# Shaping a nanobody against a helical face of lysozyme

The surface this nanobody covers is largely helical, with long, positively charged arginine side chains standing among nonpolar and polar neighbors. It belongs to a lysozyme from Burkholderiales, and the sequence here may be just one domain of that protein.

Target sequence: MGGGTLAHTGPCTPEELRTPVTTTQVNAQLATRVRRAEVAVRRHVSGRQLTQLQFDELVSYAYNTGNTGALAVFRSANQSDDAGVVSHMNQRVWIHPRDDNGRRLAPVRSNGLVNRRRLESAPFQPQQRAQ

Starting nanobody: QVKLEESGGGLVQAGGSLRLSCAASGSTSSIEVMGWFRQAPGKEREFVADIFTDDGVTYYADSVKGRFTIYRDNYKNTVYLQMNSLKPEDTAVYYCNAFSVKREQHYWGQGTQVTVSS

Backbone model:
Amino acid sequence: MGGGTLAHTGPCTPEELRTPVTTTQVNAQLATRVRRAEVAVRRHVSGRQLTQLQFDELVSYAYNTGNTGALAVFRSANQSDDAGVVSHMNQRVWIHPRDDNGRRLAPVRSNGLVNRRRLESAPFQPQQRAQ
Amino acid sequence: QVKLEESGGGLVQAGGSLRLSCAASGSTSSIEVMGWFRQAPGKEREFVADIFTDDGVTYYADSVKGRFTIYRDNYKNTVYLQMNSLKPEDTAVYYCNAFSVKREQHYWGQGTQVTVSS
């Protein structure tokens, strides 16, 4: 949780209160989906302590892959096998496009997912010095 | 403070079906997710399925997806696992689990045996 306090104070403006219900529904759905990922991390990685950054990145990963798609990473994290966390995360860099009939096509490596996995796994990488 | 009681286990032939039930009682208002784990002899306990109590969203392990369905009673703190197309590999003790984020606590049932004969 970064130290960001709003510089101004005051209630929402009338325009903010009139925000369309669809936007409010989308924000609520996004918050609920993030919360489910958070619950999954706490539930499945209860056998070790996580730094805040490690927790946040596991949540990011679970949100992206789905809670069940993250189970191998959760198992490694729960066993304090950080190398396993990094390895499993970096294997999930493929997308499976579909044709017009919904049939899965050959998987394609996504540079966006590669970059995302590098960020998500960073808190599990060993520090760059001998300790 | 939370008690979980499983039922519905037993012996069934391969290809058959069973329905497990898990009734939660006690201080259940903080339970955010309920579900099932299983443990076969000589193996580690593994996740099977869960359901979130607020919105009913479900998650399944790959090994059971398409064969098992988790659902809950809208009026009770009871969760069901419908198990279809059972295989000998599904033989295990099935444990109900509930998790409270507020209390940071797992609750476990005592387990119910499911045995699938070939």
């Amino acid at each position: 949780m970064g130290g960001g306090t709003l510089a101004h104070t005051g209630p929402c403006t009338p325009e903010e209160l009139r925000t369309p219900v669809t936007t409010t529904q989308v924000n609520a759905q996004l918050a609920t989906r993030v919360r489910r990922a958070e619950v999954a991390v706490r539930r499945h990685v209860s056998g070790r302590q996580l730094t805040q950054l490690q927790f946040d990145e596991l949540v990011s990963y679970a949100y992206n892959t789905g809670n069940t798609g993250a189970l191998a990473v959760f198992r490694s994290a729960n066993q304090s096998d950080d190398a396993g966390v990094v390895s499993h995360m970096n294997q999930r860099v493929w997308i499976h496009p579909r044709d017009d009939n919904g049939r899965r096509l050959a998987p394609v490596r996504s540079n966006g997912l590669v970059n995302r996995r590098r960020l998500e796994s960073a808190p599990f990488q060993p520090q760059q010095r001998a300790q | 403070q939370v008690k979980l009681e499983e039922s519905g286990g037993g012996l069934v032939q391969a290809g058959g079906s069973l329905r497990l039930s898990c009734a939660a009682s006690g201080s259940t208002s903080s339970i955010e997710v309920m579900g099932w784990f299983r443990q076969a002899p000589g193996k580690e306990r593994e996740f099977v399925a869960d359901i979130f109590t607020d919105d009913g969203v479900t998650y399944y392990a790959d090994s059971v997806k398409g064969r098992f369905t988790i659902y809950r009673d809208n009026y009770k703190n009871t969760v069901y696992l419908q198990m279809n197309s059972l295989k000998p590999e599904d033989t295990a003790v099935y444990y109900c689990n509930a998790f409270s984020v507020k209390r940071e606590q797992h609750y476990w049932g005592q387990g119910t045996q499911v045995t699938v004969s070939s």

Every structure and binding outcome below comes from computation, not experiment. Residues are numbered sequentially along each chain, without an antibody numbering scheme. Each trial mutates the template, meaning the best design so far, and is compared with it.

## CDR1 and CDR2 along the arginine helix

The binder's Val33 rests against target Arg43, and its Phe52 against target Arg36 and Val39. What happens with V33D and F52N? The variant is predicted to bind far more weakly and cannot be placed reliably, so the starting design remains the template. Aspartate might seem a natural partner for arginine, but arginine also has a hydrocarbon stem, and both mutations probably remove surface that fits against such stems.

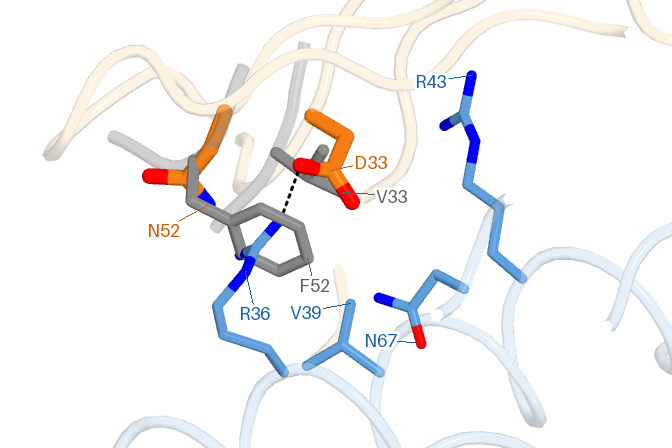
V33D and F52N near target Arg36, Val39, Arg43 and Asn67, with old side chains gray, new ones orange and target residues blue. Each close-up shows one of several predicted models, with close polar atoms joined by dashes; the text follows the consensus of the predictions, so the two can differ.

What about M34I with Y59F, where binder Met34 grazes target Arg43, and Tyr59 hydrogen-bonds to target Arg36 while leaning on Asn67? This pair is computed to be favorable and becomes the template. Ile34 stays marginal, while Phe59 gives up the hydrogen bond and lies against both Arg36 and Asn67. The gain could come from ring packing or from isoleucine supporting CDR1.

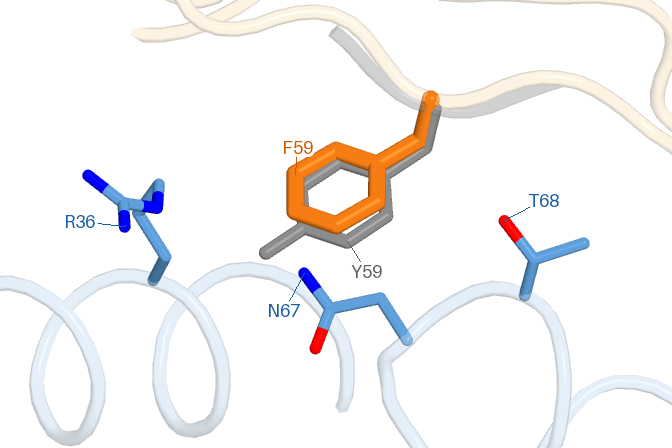
Y59F beside target Arg36, Asn67 and Thr68.

## The loops around target Val39 and Arg43

Binder Glu32 forms a salt bridge with target Arg35. In CDR3, His106 lies against target Arg43 and hydrogen-bonds to its backbone and to Ser46. How do E32P and H106N fare? The design is predicted to bind more tightly, and both are carried forward. Pro32 now meets target Val39, which binder Val101 releases, and Asn106 keeps only the backbone bond. Proline may stiffen CDR1, though the contacts alone do not explain the gain.

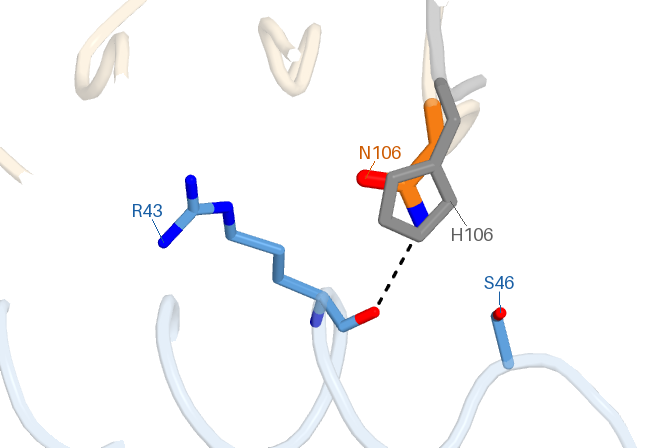
H106N beside target Arg43 and Ser46.

Can V33T and F52S stand in for the binder's valine on target Arg43 and its ring on Arg36 and Val39? Predicted binding is much weaker, and the template stays. No dependable arrangement emerges. Threonine keeps valine's shape but adds polarity, while serine removes the whole ring, and either could spoil the packing.

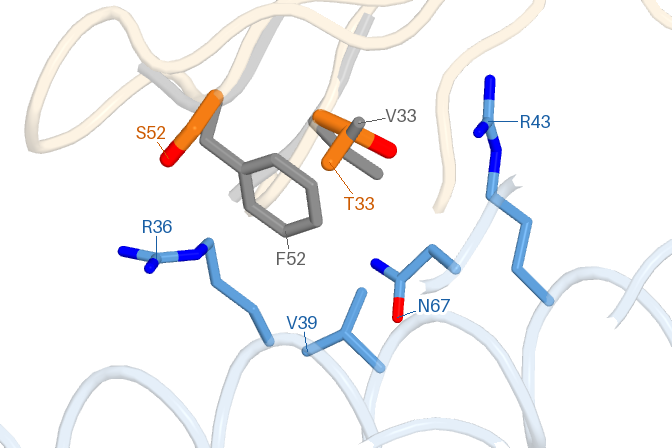
F52S and V33T, laid onto the earlier design's pose, with target Arg36, Val39, Arg43 and Asn67.

In this template, Phe59 contacts target Asn67 and Asn106 bonds to the target's Arg43 backbone. What do the reversals F59Y and N106H do? Computed binding is about the same, so the template is retained. Tyr59 bonds to Arg36 and touches it along with Asn67 and Thr68. His106 recovers its Arg43 packing and Ser46 bond, and binder Val101 returns to target Val39. Added contacts need not bring a gain, perhaps because polar groups must give up water to make them.

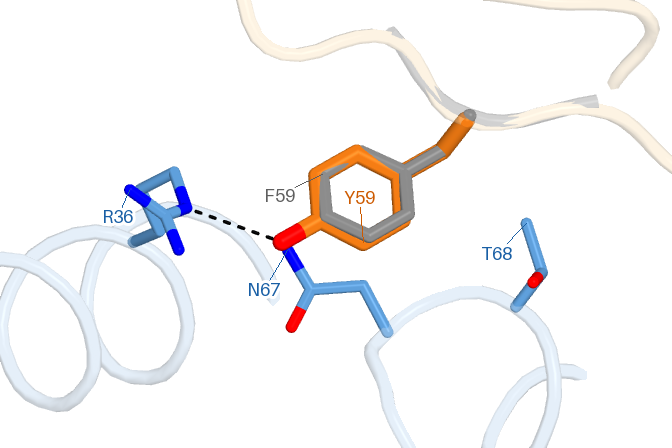
F59Y with target Arg36, Asn67 and Thr68.

Binder Ile34 skims target Arg43, Asp55 forms a salt bridge with target Arg36, and Phe59 sits on target Asn67. What follows from I34L, D55S and F59Y together? They are computed to be strongly unfavorable and are dropped, with no trustworthy complex to inspect. Since Tyr59 is tolerated in the previous trial, suspicion falls on the lost Asp55 charge or the altered branching at position 34.

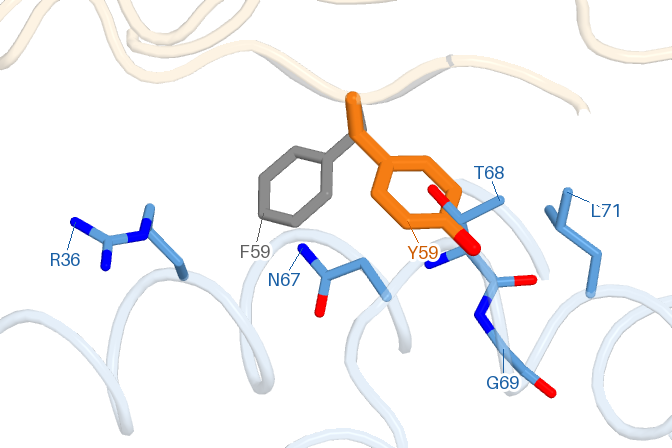
F59Y, laid onto the earlier design's pose, near target Arg36, Asn67, Thr68, Gly69 and Leu71.

What if P32D replaces the proline on target Val39, while N106H replaces the asparagine bonded to the target's Arg43 backbone? The prediction hardly moves, and the template stands. Asp32 only brushes Val39, but His106 keeps the backbone bond and adds packing on Arg43, and binder Val101 reaches target Val39 and Arg42. Proline therefore seems dispensable, at least with histidine at 106.

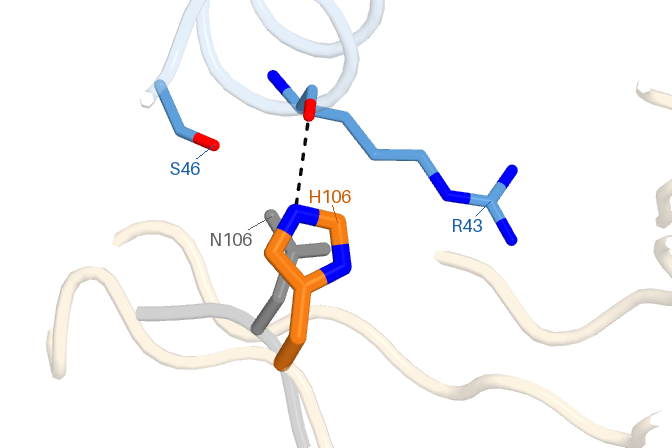
N106H with target Arg43 and Ser46.

Binder Val33 presses on target Arg43, which nearby Gly35 scarcely reaches. How does CDR1 respond to V33R and G35S? Far weaker binding is predicted, and neither mutation is kept. The variant's placement is uncertain, but a long positive side chain facing Arg43 plausibly brings repulsion and crowding, and serine may add to the squeeze.

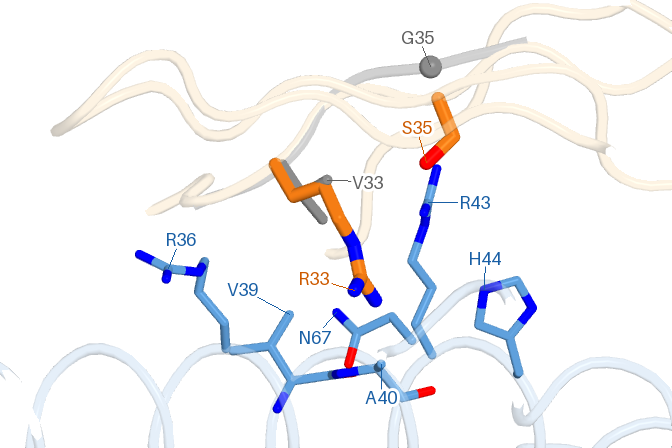
V33R and G35S, laid onto the earlier design's pose, with target residues including Val39, Arg43 and His44.

## CDR2 between target Arg36 and Asn67

Binder Phe52 covers target Arg36 and Val39, Phe59 meets target Asn67, and Glu104 in CDR3 just grazes target Arg42. What comes of F52Y, F59E and E104Q? The combination is predicted to bind more tightly and becomes the template.

Tyr52 stays on Arg36 and hydrogen-bonds to Asn67. Glu59 also bonds to Asn67 and rests on target Thr68, while Gln104 bonds to Arg42. Elsewhere in the binder, Asp54 gains a salt bridge to Arg36, Phe99 reaches Val39 and Asn106 settles against Arg43, while Val57 slips off Arg36. Adding polar partners while keeping the ring at 52 probably helps, though no single mutation can claim the gain.

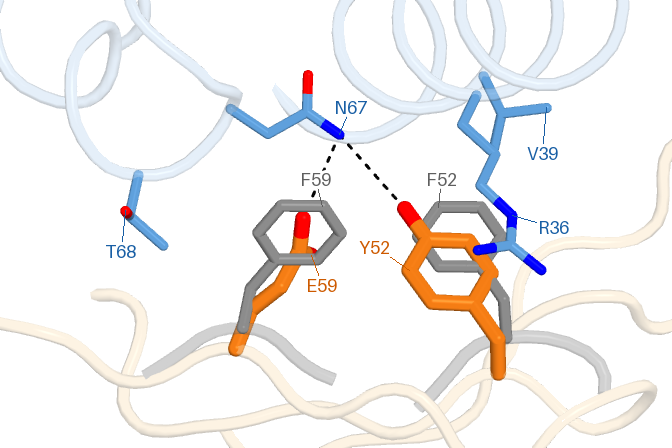
F52Y and F59E among target Arg36, Val39, Asn67 and Thr68.

With binder Tyr52 spanning target Arg36 and Asn67, and Val57 at the fringe of Arg36, what do Y52N and V57H bring? The pair is computed to be highly unfavorable, leaving the template unchanged. His57 does lie against Arg36, but Asn52 hardly reaches it, and neither position 52 nor Glu59 now bonds to Asn67. A ring at 57 apparently cannot replace the one at 52.

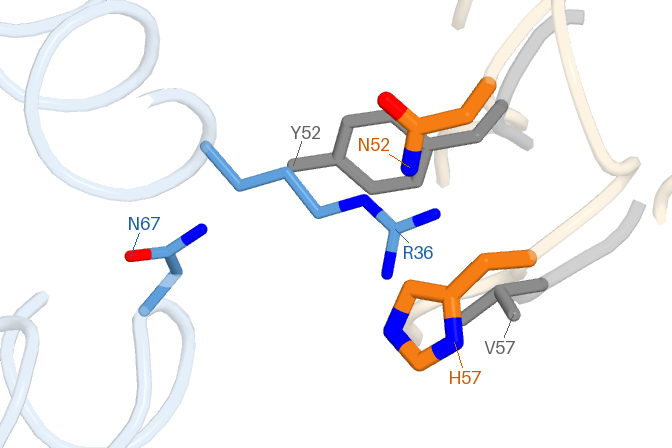
Y52N and V57H beside target Arg36 and Asn67.

How do V33L and D55R compare with the valine against target Arg43 and the aspartate paired with target Arg36? This variant is predicted to bind much more weakly and is set aside. Leu33 touches both Val39 and Arg43, and several surrounding contacts shift, but Arg55 finds no lasting partner. Reversing the charge beside Arg36 is the likelier cause, although leucine is not tested alone.

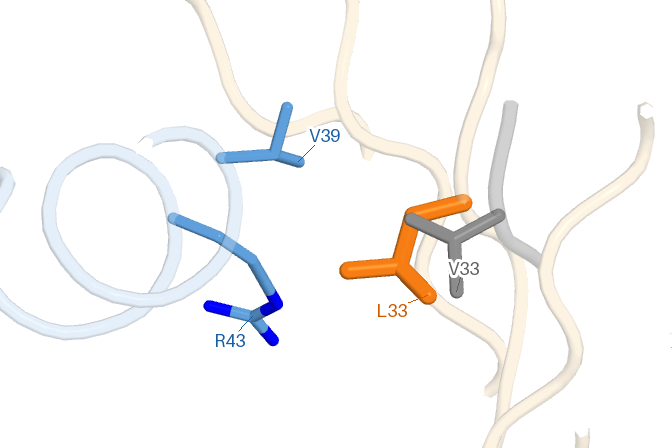
V33L next to target Val39 and Arg43.

## The contacts flanking target Arg43 and Arg36

Binder Val33 lies on target Arg43, while Glu59 bonds to target Asn67 and touches Thr68. What if they trade side chains, through V33E and E59V? The swap is computed to be very unfavorable and is not adopted. No clear binding geometry results. Valine cannot make the side-chain bond to Asn67, and burying a charge at 33 may cost more than a nearby arginine repays.

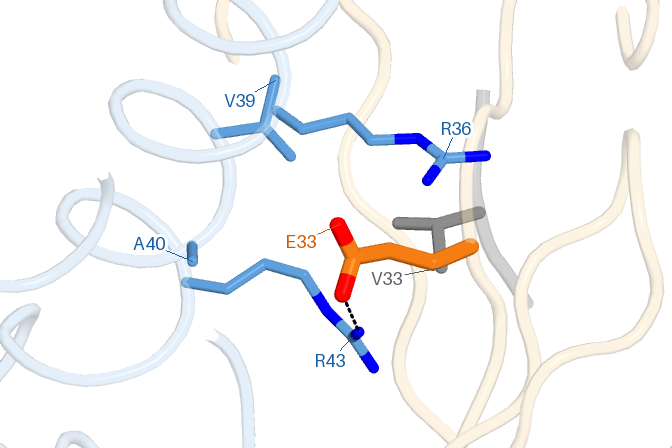
V33E with target Arg36, Val39, Ala40 and Arg43.

In CDR3, Phe99 stretches across target Val39, Arg42 and Arg43, sharing that last residue with binder Val33. What is the effect of V33A and F99A? The design is predicted to bind far more weakly, so the template holds. Its position on the target is unresolved, but alanines probably leave gaps where the larger side chains meet the helix.

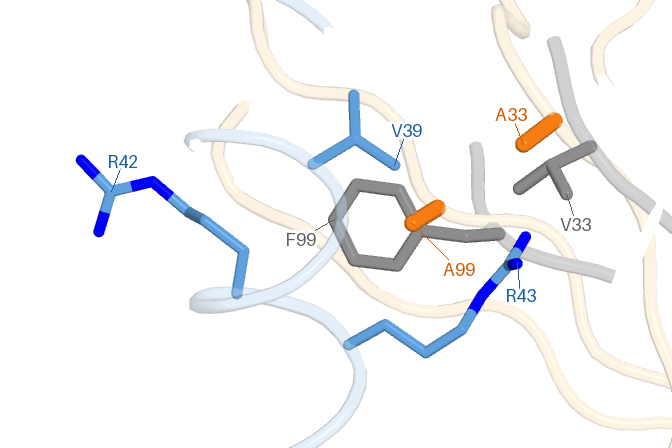
F99A and V33A facing target Val39, Arg42 and Arg43.

Binder Tyr52 rests on target Arg36 and bonds to Asn67, while Asp55 pairs with the charge of Arg36. How do Y52M and D55M perform? They are computed to be markedly unfavorable and are discarded. Met52 still contacts Arg36 but loses the Asn67 bond, Met55 merely brushes target Thr32, and binder Asp54 loses its own salt bridge to Arg36. Nonpolar contact alone seems insufficient for this arginine.

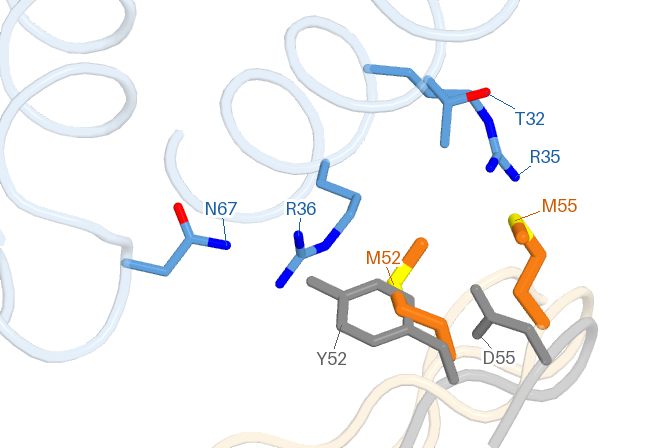
Y52M and D55M near target Thr32, Arg35, Arg36 and Asn67.

Target Arg43 lies against binder Asp50 and Asn106, forming a salt bridge with the first and a backbone hydrogen bond with the second. Where do D50Q and N106I lead? Much weaker binding is predicted, and the template is kept. The complex cannot be modelled with confidence. Losing the countercharge to Arg43 is a plausible cause, though isoleucine also lacks the polarity shared by asparagine and histidine at 106.

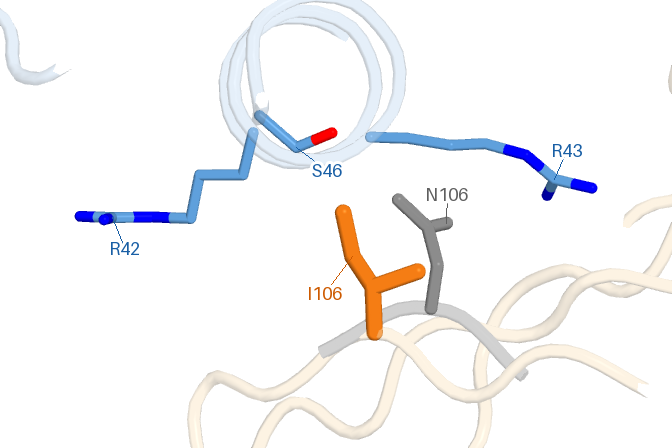
N106I beside target Arg42, Arg43 and Ser46.

## The whole interface

The best design is the template formed by F52Y, F59E and E104Q. Relative to the start it carries E32P, M34I, F52Y, Y59E, E104Q and H106N, and it is predicted to bind far more tightly, with a confidently modelled interface.

Final nanobody: QVKLEESGGGLVQAGGSLRLSCAASGSTSSIPVIGWFRQAPGKEREFVADIYTDDGVTEYADSVKGRFTIYRDNYKNTVYLQMNSLKPEDTAVYYCNAFSVKRQQNYWGQGTQVTVSS

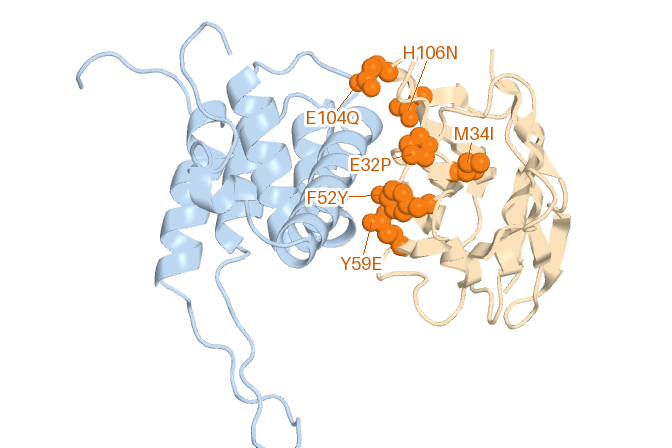
The final complex, with the target pale blue, the binder pale orange and side chains that differ from the start as orange spheres.

The predictions favor a binder that gives the target's arginines both packing surface and polar partners. Around target Arg43, that means compact nonpolar Val33, aromatic Phe99, acidic Asp50, and hydrogen bonds from Asn97 and an asparagine or histidine at 106. Around target Arg36, it means a ring at 52 and the acids Asp54 and Asp55. Binder Tyr52 and Glu59 add hydrogen bonds to target Asn67, as Gln104 does to target Arg42. The framework contacts, untested by mutation, put Phe37 and Phe47 on target His44, Phe47 on target Leu71, and Glu44 on target Gln79.

Binder positions 32, 59 and 106 allow some variety. Because the mutations come in groups, the cautions are inferences, but the predictions consistently disfavor designs that replace Val33, remove the ring at 52 or 99, or give up the negative charge at 50 or 55.